A phenylalanine on a strand of the target, a bacterial DeoR family transcriptional regulator, marks this site. The starting minibinder, 74 residues long, runs a strand alongside it and lays a helix across its ring. Nothing here was tested in the lab: the structures and all effects on binding are a model's predictions.

Target sequence: MRENRSCVGEAAATLLRGLMIDQAFISASSWSVRGISTPAEDKVTVKRAVASASRQKILVCDATKYGQVATWLALPLAEFNQIVTDDGLPESAIRALAKVDISLLMAKK

Starting binder: RSSRILALSPDGKFVELSEKQLEKALKKIGLSDSMIELVLELIKQVSPNIVDDSDPEDFYVNSESFTFIVRVRR

Computed backbone of the complex, before any changes:
């Protein structure tokens, strides 16, 4: 059944509760040491459901989106096991992320 | 034993992707080639035998947010 966006998000979350996921690769419009955030409230529900159903959660977001915080904090950074980004992070961001128990993988350009 | 890559489409449904389709989708939303290589490497550590030659399609039009799932069948 197709409905507005909040109805679709709830249906997806319900389906996800019945799944066991080995790896989830999760992105957002903004990320920081607080976690990932999004201006879209309905995407929060789905991202949280995916994370809850997953053994390994990997944040995938380029460095240009680092340091920004949108309206809705979707997932705290501690939920993630690994971060995949590029080598555009400032040194201060690398130091801040090093204090969190998360594997940081920086792709070279 | 096989693994499946599921992408969350903008309408909240999962679509099964080949490795080639995933690579194309990640390029379309702006990830660099080297970031894509790292993602694919991580997938292969869990699911080394993903084999698929389906023609890639781009169904993910919003680069602000994406979720891709690898599920390993036991």
């Amino acid at each position: 059944m197709r409905e507005n966006r909040s109805c679709v998000g709830e249906a997806a979350a319900t389906l996800l509760r019945g799944l066991m996921i080995d790896q989830a690769f999760i992105s957002a419009s903004s990320w920081s040491v607080r976690g990932i955030s999004t201006p879209a409230e309905d995407k929060v529900t789905v991202k949280r459901a995916v994370a809850s159903a997953s053994r390994q959660k990997i944040l995938v977001c380029d460095a240009t989106k680092y340091g920004q915080v949108a309206t809705w904090l979707a997932l705290p950074l501690a939920e993630f096991n690994q971060i995949v980004t590029d080598d555009g992070l400032p040194e201060s961001a690398i130091r801040a992320l090093a204090k969190v128990d998360i594997s940081l993988l920086m792709a070279k350009k | 034993r096989s693994s499946r890559i599921l992408a969350l489409s903008p309408d909240g449904k999962f679509v099964e992707l080949s490795e080639k389709q995933l690579e194309k989708a990640l390029k379309k939303i702006g990830l660099s080639d080297s970031m894509i290589e790292l993602v694919l490497e991580l997938i292969k550590q869990v699911s080394p035998n993903i084999v698929d030659d389906s023609d890639p399609e781009d169904f993910y039009v919003n680069s602000e947010s994406f979720t891709f799932i690898v599920r390993v069948r036991r």

Each round changes the parent, the best design so far, and is judged against it. Changes are always to the binder.

## Round 1

Q: What does G12->V + V46->L do, in the second strand and second helix?

A: Predicted binding is reduced. Binder V12 packs on target V8 and A12, which glycine only grazed. Binder L46 still lies against target Q23 and adds a backbone hydrogen bond to it, while binder L42 loses its own. The added contacts do not explain the decline, and the parent stays.

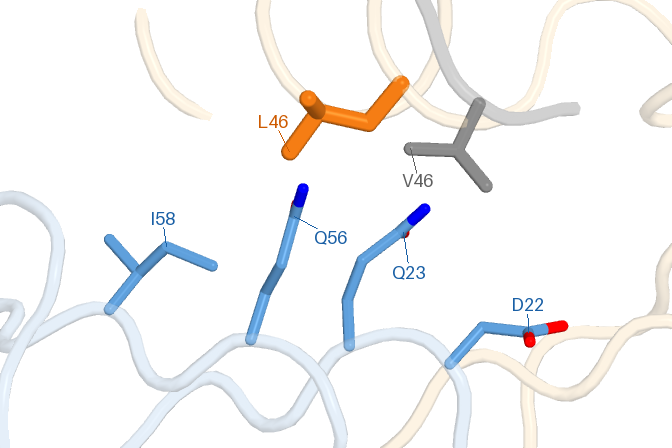
V46->L near target D22, Q23 and I58, with the old side chain gray, the new one orange and target residues blue. Dashes in these pictures mark polar contacts in a single prediction; the text counts only contacts that most of the models share.

## Round 2

Q: How does F68->V + I69->F fare in the third strand?

A: Computed binding holds level. Binder V68 keeps the backbone pairing with target F25 but loses the side-chain packing. Binder F69 stays on target I21 and trades V50 for A24. One change may offset the other; neither is kept.

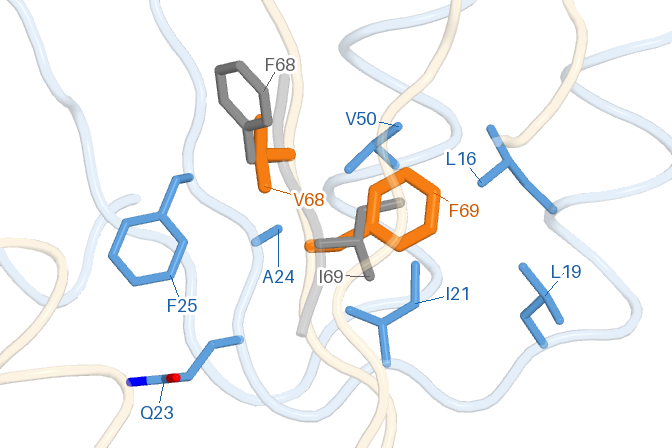
F68->V + I69->F beside target I21, A24, F25 and V50.

## Round 3

Q: What about I69->V alone?

A: Predicted binding is unchanged. Valine also touches target I21 and A24 in place of I21 and V50, suggesting that this nonpolar patch accepts several sizes. The parent keeps isoleucine.

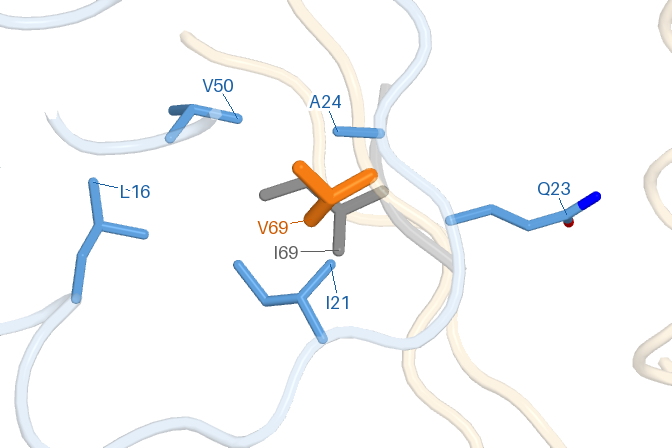
I69->V with target I21, A24 and V50.

## Round 4

Q: What follows from E64->D, in the loop before the third strand?

A: The modelled interaction is about as strong as before. The shorter acid still hydrogen-bonds to target S29, though no longer backbone to backbone, and gains a salt bridge with target K43. That brings no net benefit, so glutamate stays.

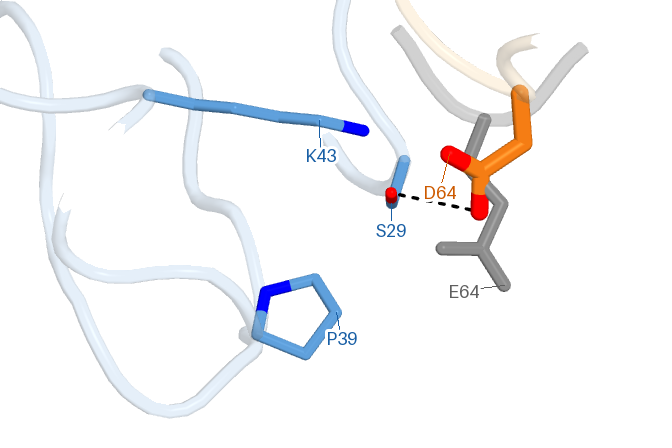
E64->D near target S29 and K43.

## Round 5

Q: What happens with M35->R + I43->L, both in the second helix?

A: The modelled interface deteriorates sharply, and the binder can no longer be placed reliably. In the parent, M35 nestles among target D62, V84, T85, D86 and A107, and I43 rests on target F25. Arginine may be too costly to bury, even near acids, but the two changes cannot be separated. Both are dropped.

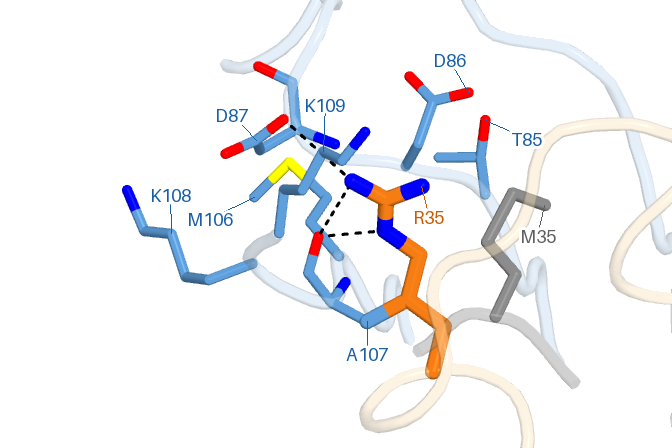
M35->R near target T85, D86 and A107.

## Round 6

Q: And M35->K + L38->V, in the same helix?

A: Computed binding goes far down, again with no dependable placement. The parent's L38 covers target V84, L105 and A107, which a shorter valine might not reach. This round and the previous one both put a positive charge at binder position 35, hinting that it needs a nonpolar side chain, though neither isolates it. The parent stands.

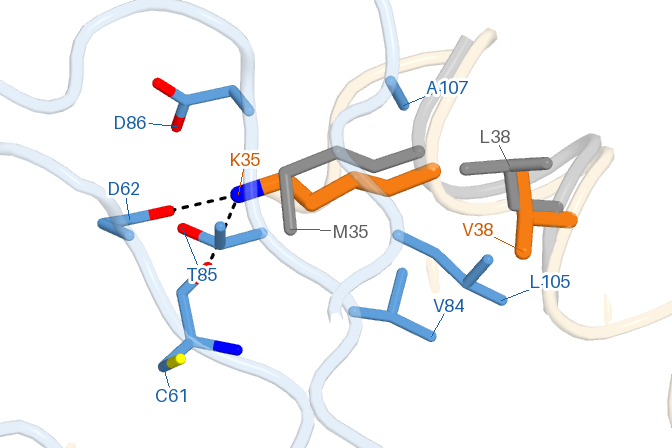
M35->K + L38->V near target D62, V84, L105 and A107.

## Round 7

Q: What comes of L31->A + F68->R, in a loop and the third strand?

A: The pair is computed to be unfavorable. Binder A31 loses leucine's faint touch on target V60. Binder R68 merely brushes target F25, with neither the packing nor the backbone pairing of phenylalanine. The binder shifts, and its F66 loses backbone bonding to target S27. Disrupted strand pairing is a plausible cause, and the pair is discarded.

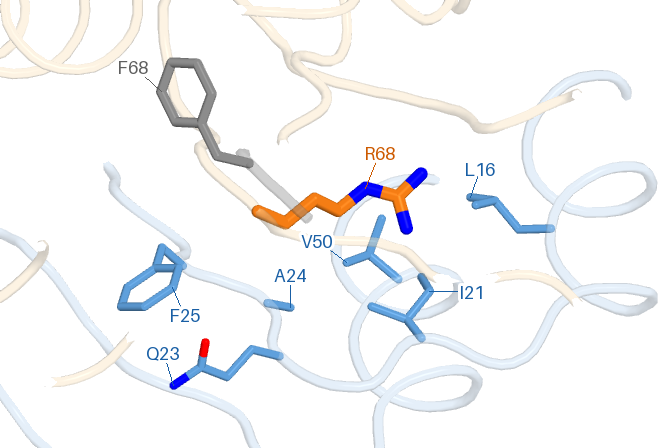
F68->R among target Q23, A24, F25 and V50.

## Round 8

Q: What does R71->W do at the end of the third strand?

A: The modelled interface improves. Arginine hardly met target L19, M20 and D22, whereas tryptophan packs on L19. A broad ring probably covers that leucine better than a flexible, charged chain. Elsewhere, binder L31 settles on target V60, while binder F66 stops packing on target S27 and V60. This design becomes the parent.

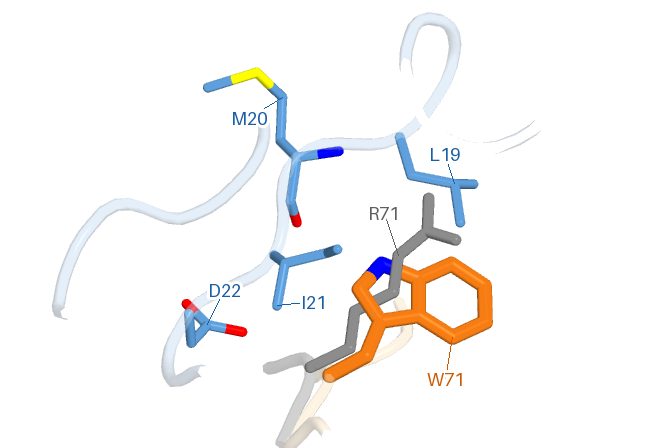
R71->W beside target L19, M20 and D22.

## Round 9

Q: How does F14->W + F66->L fare, in the second strand and the loop before the third?

A: Predicted binding is improved. In this parent, F14 has no lasting contact. Tryptophan reaches target A12, L15, L16 and V50, and its ring NH can donate the hydrogen bond seen to the A12 backbone. Binder L66 keeps the same backbone bonds to target S27. The contacts point toward tryptophan, though it is not tested alone. Both changes carry forward.

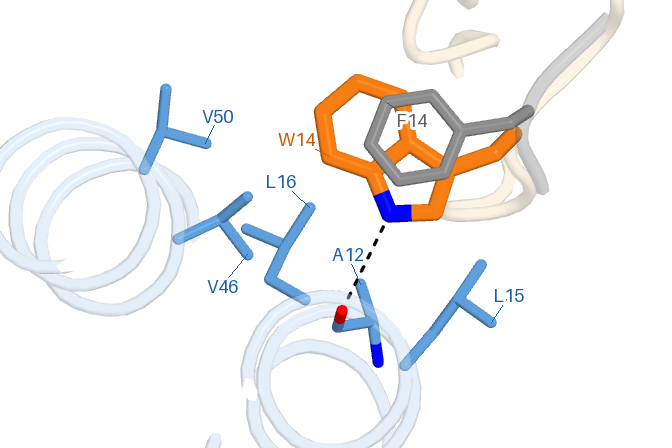
F14->W with target A12, L15, L16 and V50.

## Round 10

Q: What is the effect of L31->F + S63->Q + T67->I, in two loops and the third strand?

A: The modelled interaction gets stronger. Binder F31 packs on target V60, as leucine did. Where serine made no regular contact, the longer amide of binder Q63 hydrogen-bonds to target S27, D62, K65 and the A28 backbone. Binder I67 gives up threonine's hydrogen bond to target K47 and extends its packing from target V50 to V46 and K47. Both polar and nonpolar gains may contribute, and all three changes enter the parent.

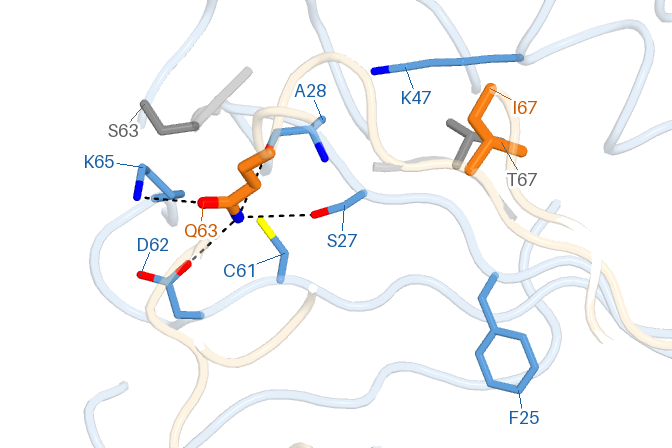
S63->Q + T67->I near target S27, A28, K47, D62 and K65.

## Round 11

Q: What happens with I43->L + L66->I + F68->M, in the second helix and along the strand edge?

A: Predicted binding is greatly reduced. Binder L43 still touches target F25, but the binder shifts. Its I66 leaves target S27 for K47 and V50, and its M68 leaves target F25 for I21 and V50. Both lose their backbone pairing, which likely matters more than the new packing. None is kept.

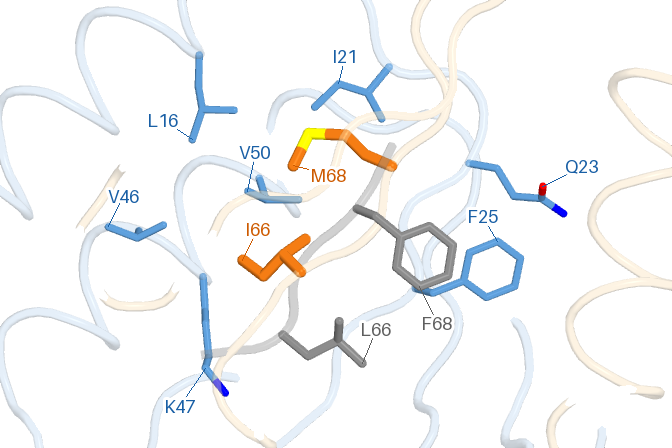
L66->I + F68->M near target I21, F25, K47 and V50, with the old binder overlaid on the new pose.

## Round 12

Q: What about K24->R in the first helix, as K24->R + E64->D?

A: Computed binding stays about the same. Neither basic residue at binder position 24 engages the target. Binder D64 preserves glutamate's hydrogen bonds to target S29 and T38 and its salt bridge with target K47, so either acid seems to serve. The parent remains.

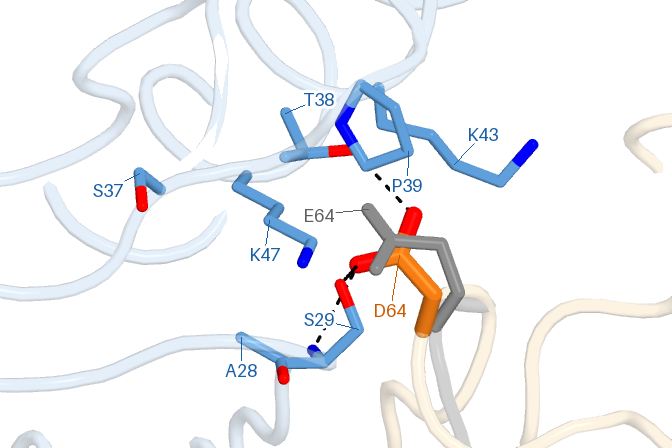
E64->D with target S29, T38 and K47.

## Round 13

Q: How does F31->Y + E64->D + I69->V fare, in two loops and the third strand?

A: The modelled interface is neither better nor worse. Binder Y31 adds hydrogen bonds to target S27 and the V60 backbone, while binder Q63 loses its bond to S27, perhaps an even trade. Binder D64 adds a salt bridge with target K43, and binder V69 retains target I21 and A24. The changes are not adopted.

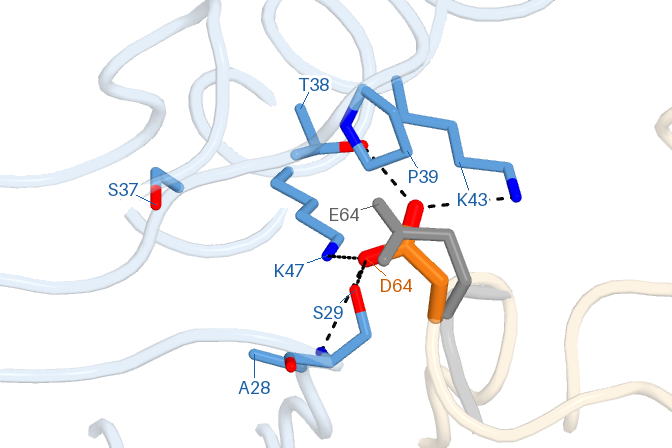
E64->D between target S29, T38, K43 and K47.

## Round 14

Q: What does V70->I do in the third strand?

A: Predicted binding is unchanged. Both residues pair with the backbone of target D22 and Q23 and pack on Q23. Both are branched near the backbone, which suits a strand, and the extra carbon appears to add little. Valine stays.

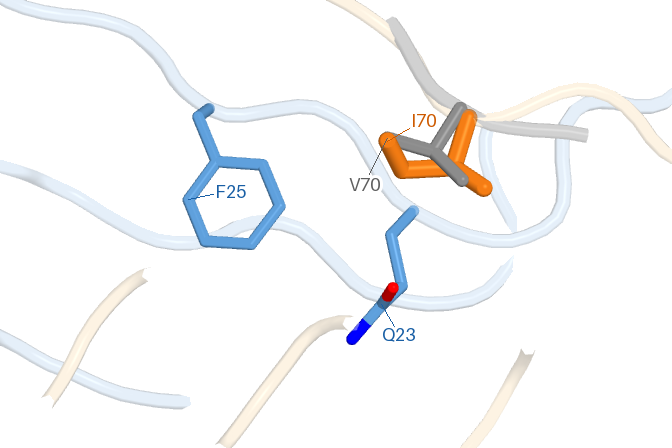
V70->I beside target Q23 and F25.

## Round 15

Q: What follows from D11->F + V70->Y, in an early loop and the third strand?

A: The modelled interaction gets much weaker. Binder F11, like aspartate, only skims target V8. Binder Y70 keeps the backbone pairing but loses the packing on target Q23, and binder Q63 loses bonds to target S27 and A28. Tyrosine may be too bulky here, although the other change could share the cost. Both are dropped.

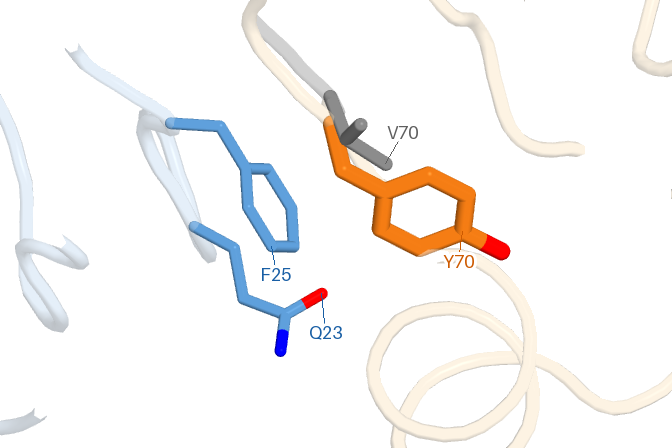
V70->Y beside target Q23 and F25.

## Round 16

Q: What comes of I43->V + W71->Y, in the second helix and third strand?

A: Computed binding goes up. Binder V43 still packs on target F25 and binder Y71 on target L19, while binder S34 loses its packing on target A107. Smaller side chains may fit more easily, but the contacts do not account for the gain. The pair joins the parent.

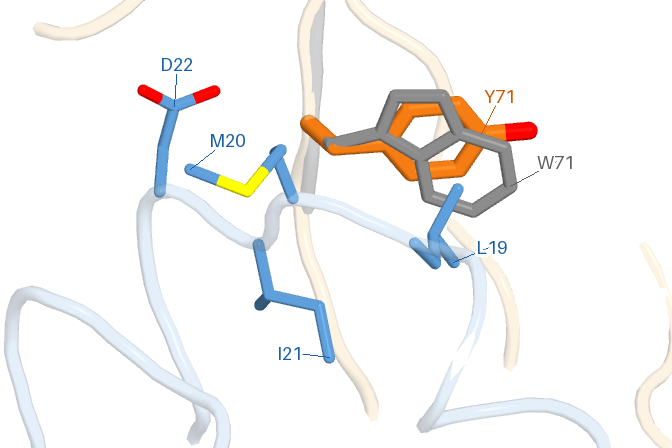
W71->Y near target L19, M20 and D22.

## Round 17

Q: What does F68->L do by itself in the third strand?

A: It is computed to be unfavorable. Leucine keeps both backbone pairing and packing with target F25, but binder Q63 loses target K65 and binder I69 loses target A24. A new salt bridge from binder R74 to target D22 does not compensate. The ring may seat the strand better, yet valine was tolerated alongside F69 in round 2, so it is not always required. Phenylalanine stays.

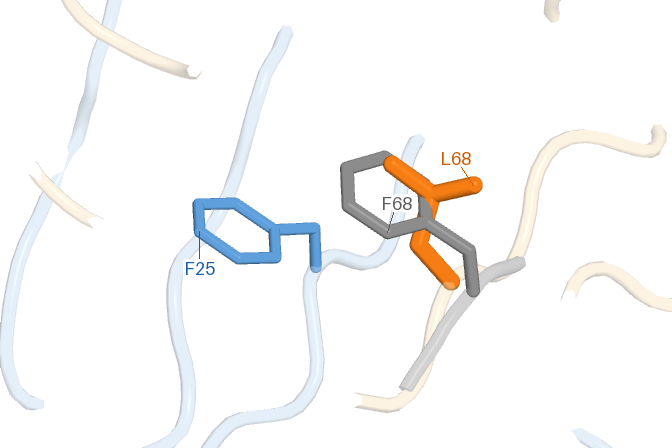
F68->L against target F25.

## The resulting design

The best design comes from round 16 and carries F14->W + L31->F + I43->V + S63->Q + F66->L + T67->I + R71->Y. Its predicted binding is far better than the start's, and its interface is modelled with confidence.

Final binder: RSSRILALSPDGKWVELSEKQLEKALKKIGFSDSMIELVLELVKQVSPNIVDDSDPEDFYVNQESLIFIVYVRR

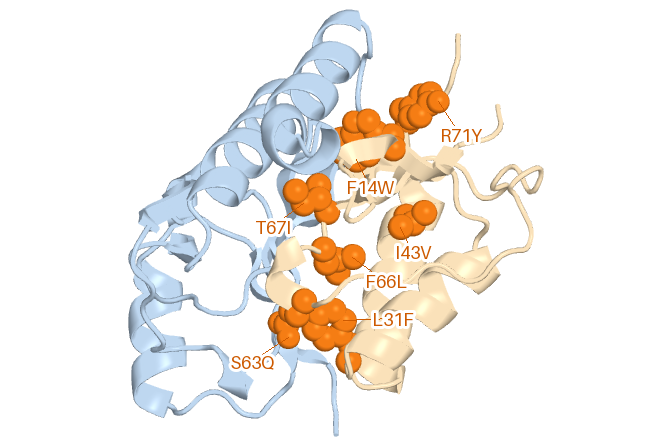
The whole final complex, with the target pale blue, the binder pale orange and side chains that differ from the start as orange spheres.

## What this target wants

The predictions favor backbone pairing from binder positions 66, 68 and 70 to target S27, F25, Q23 and D22. They prefer phenylalanine to leucine at 68, and accept valine or isoleucine at 70 and several nonpolar sizes at 69. The favored helix presents nonpolar M35 and L38 to target V84 and A107, and V39, L42 and V43 to target F25.

Around this core, predicted binding is best with an aromatic ring at binder position 71 on target L19. The favored combinations also include W14 against target A12, L15 and L16, I67 on target V50, F31 on target V60, a hydrogen-bonding Q63, and either acid at 64 near target K47.

The predictions argue against shifts that break the strand pairing and, from combined changes only, against positive charge at binder positions 35 and 68 or a large ring at 70. Extra hydrogen bonds and salt bridges do not by themselves guarantee better computed binding.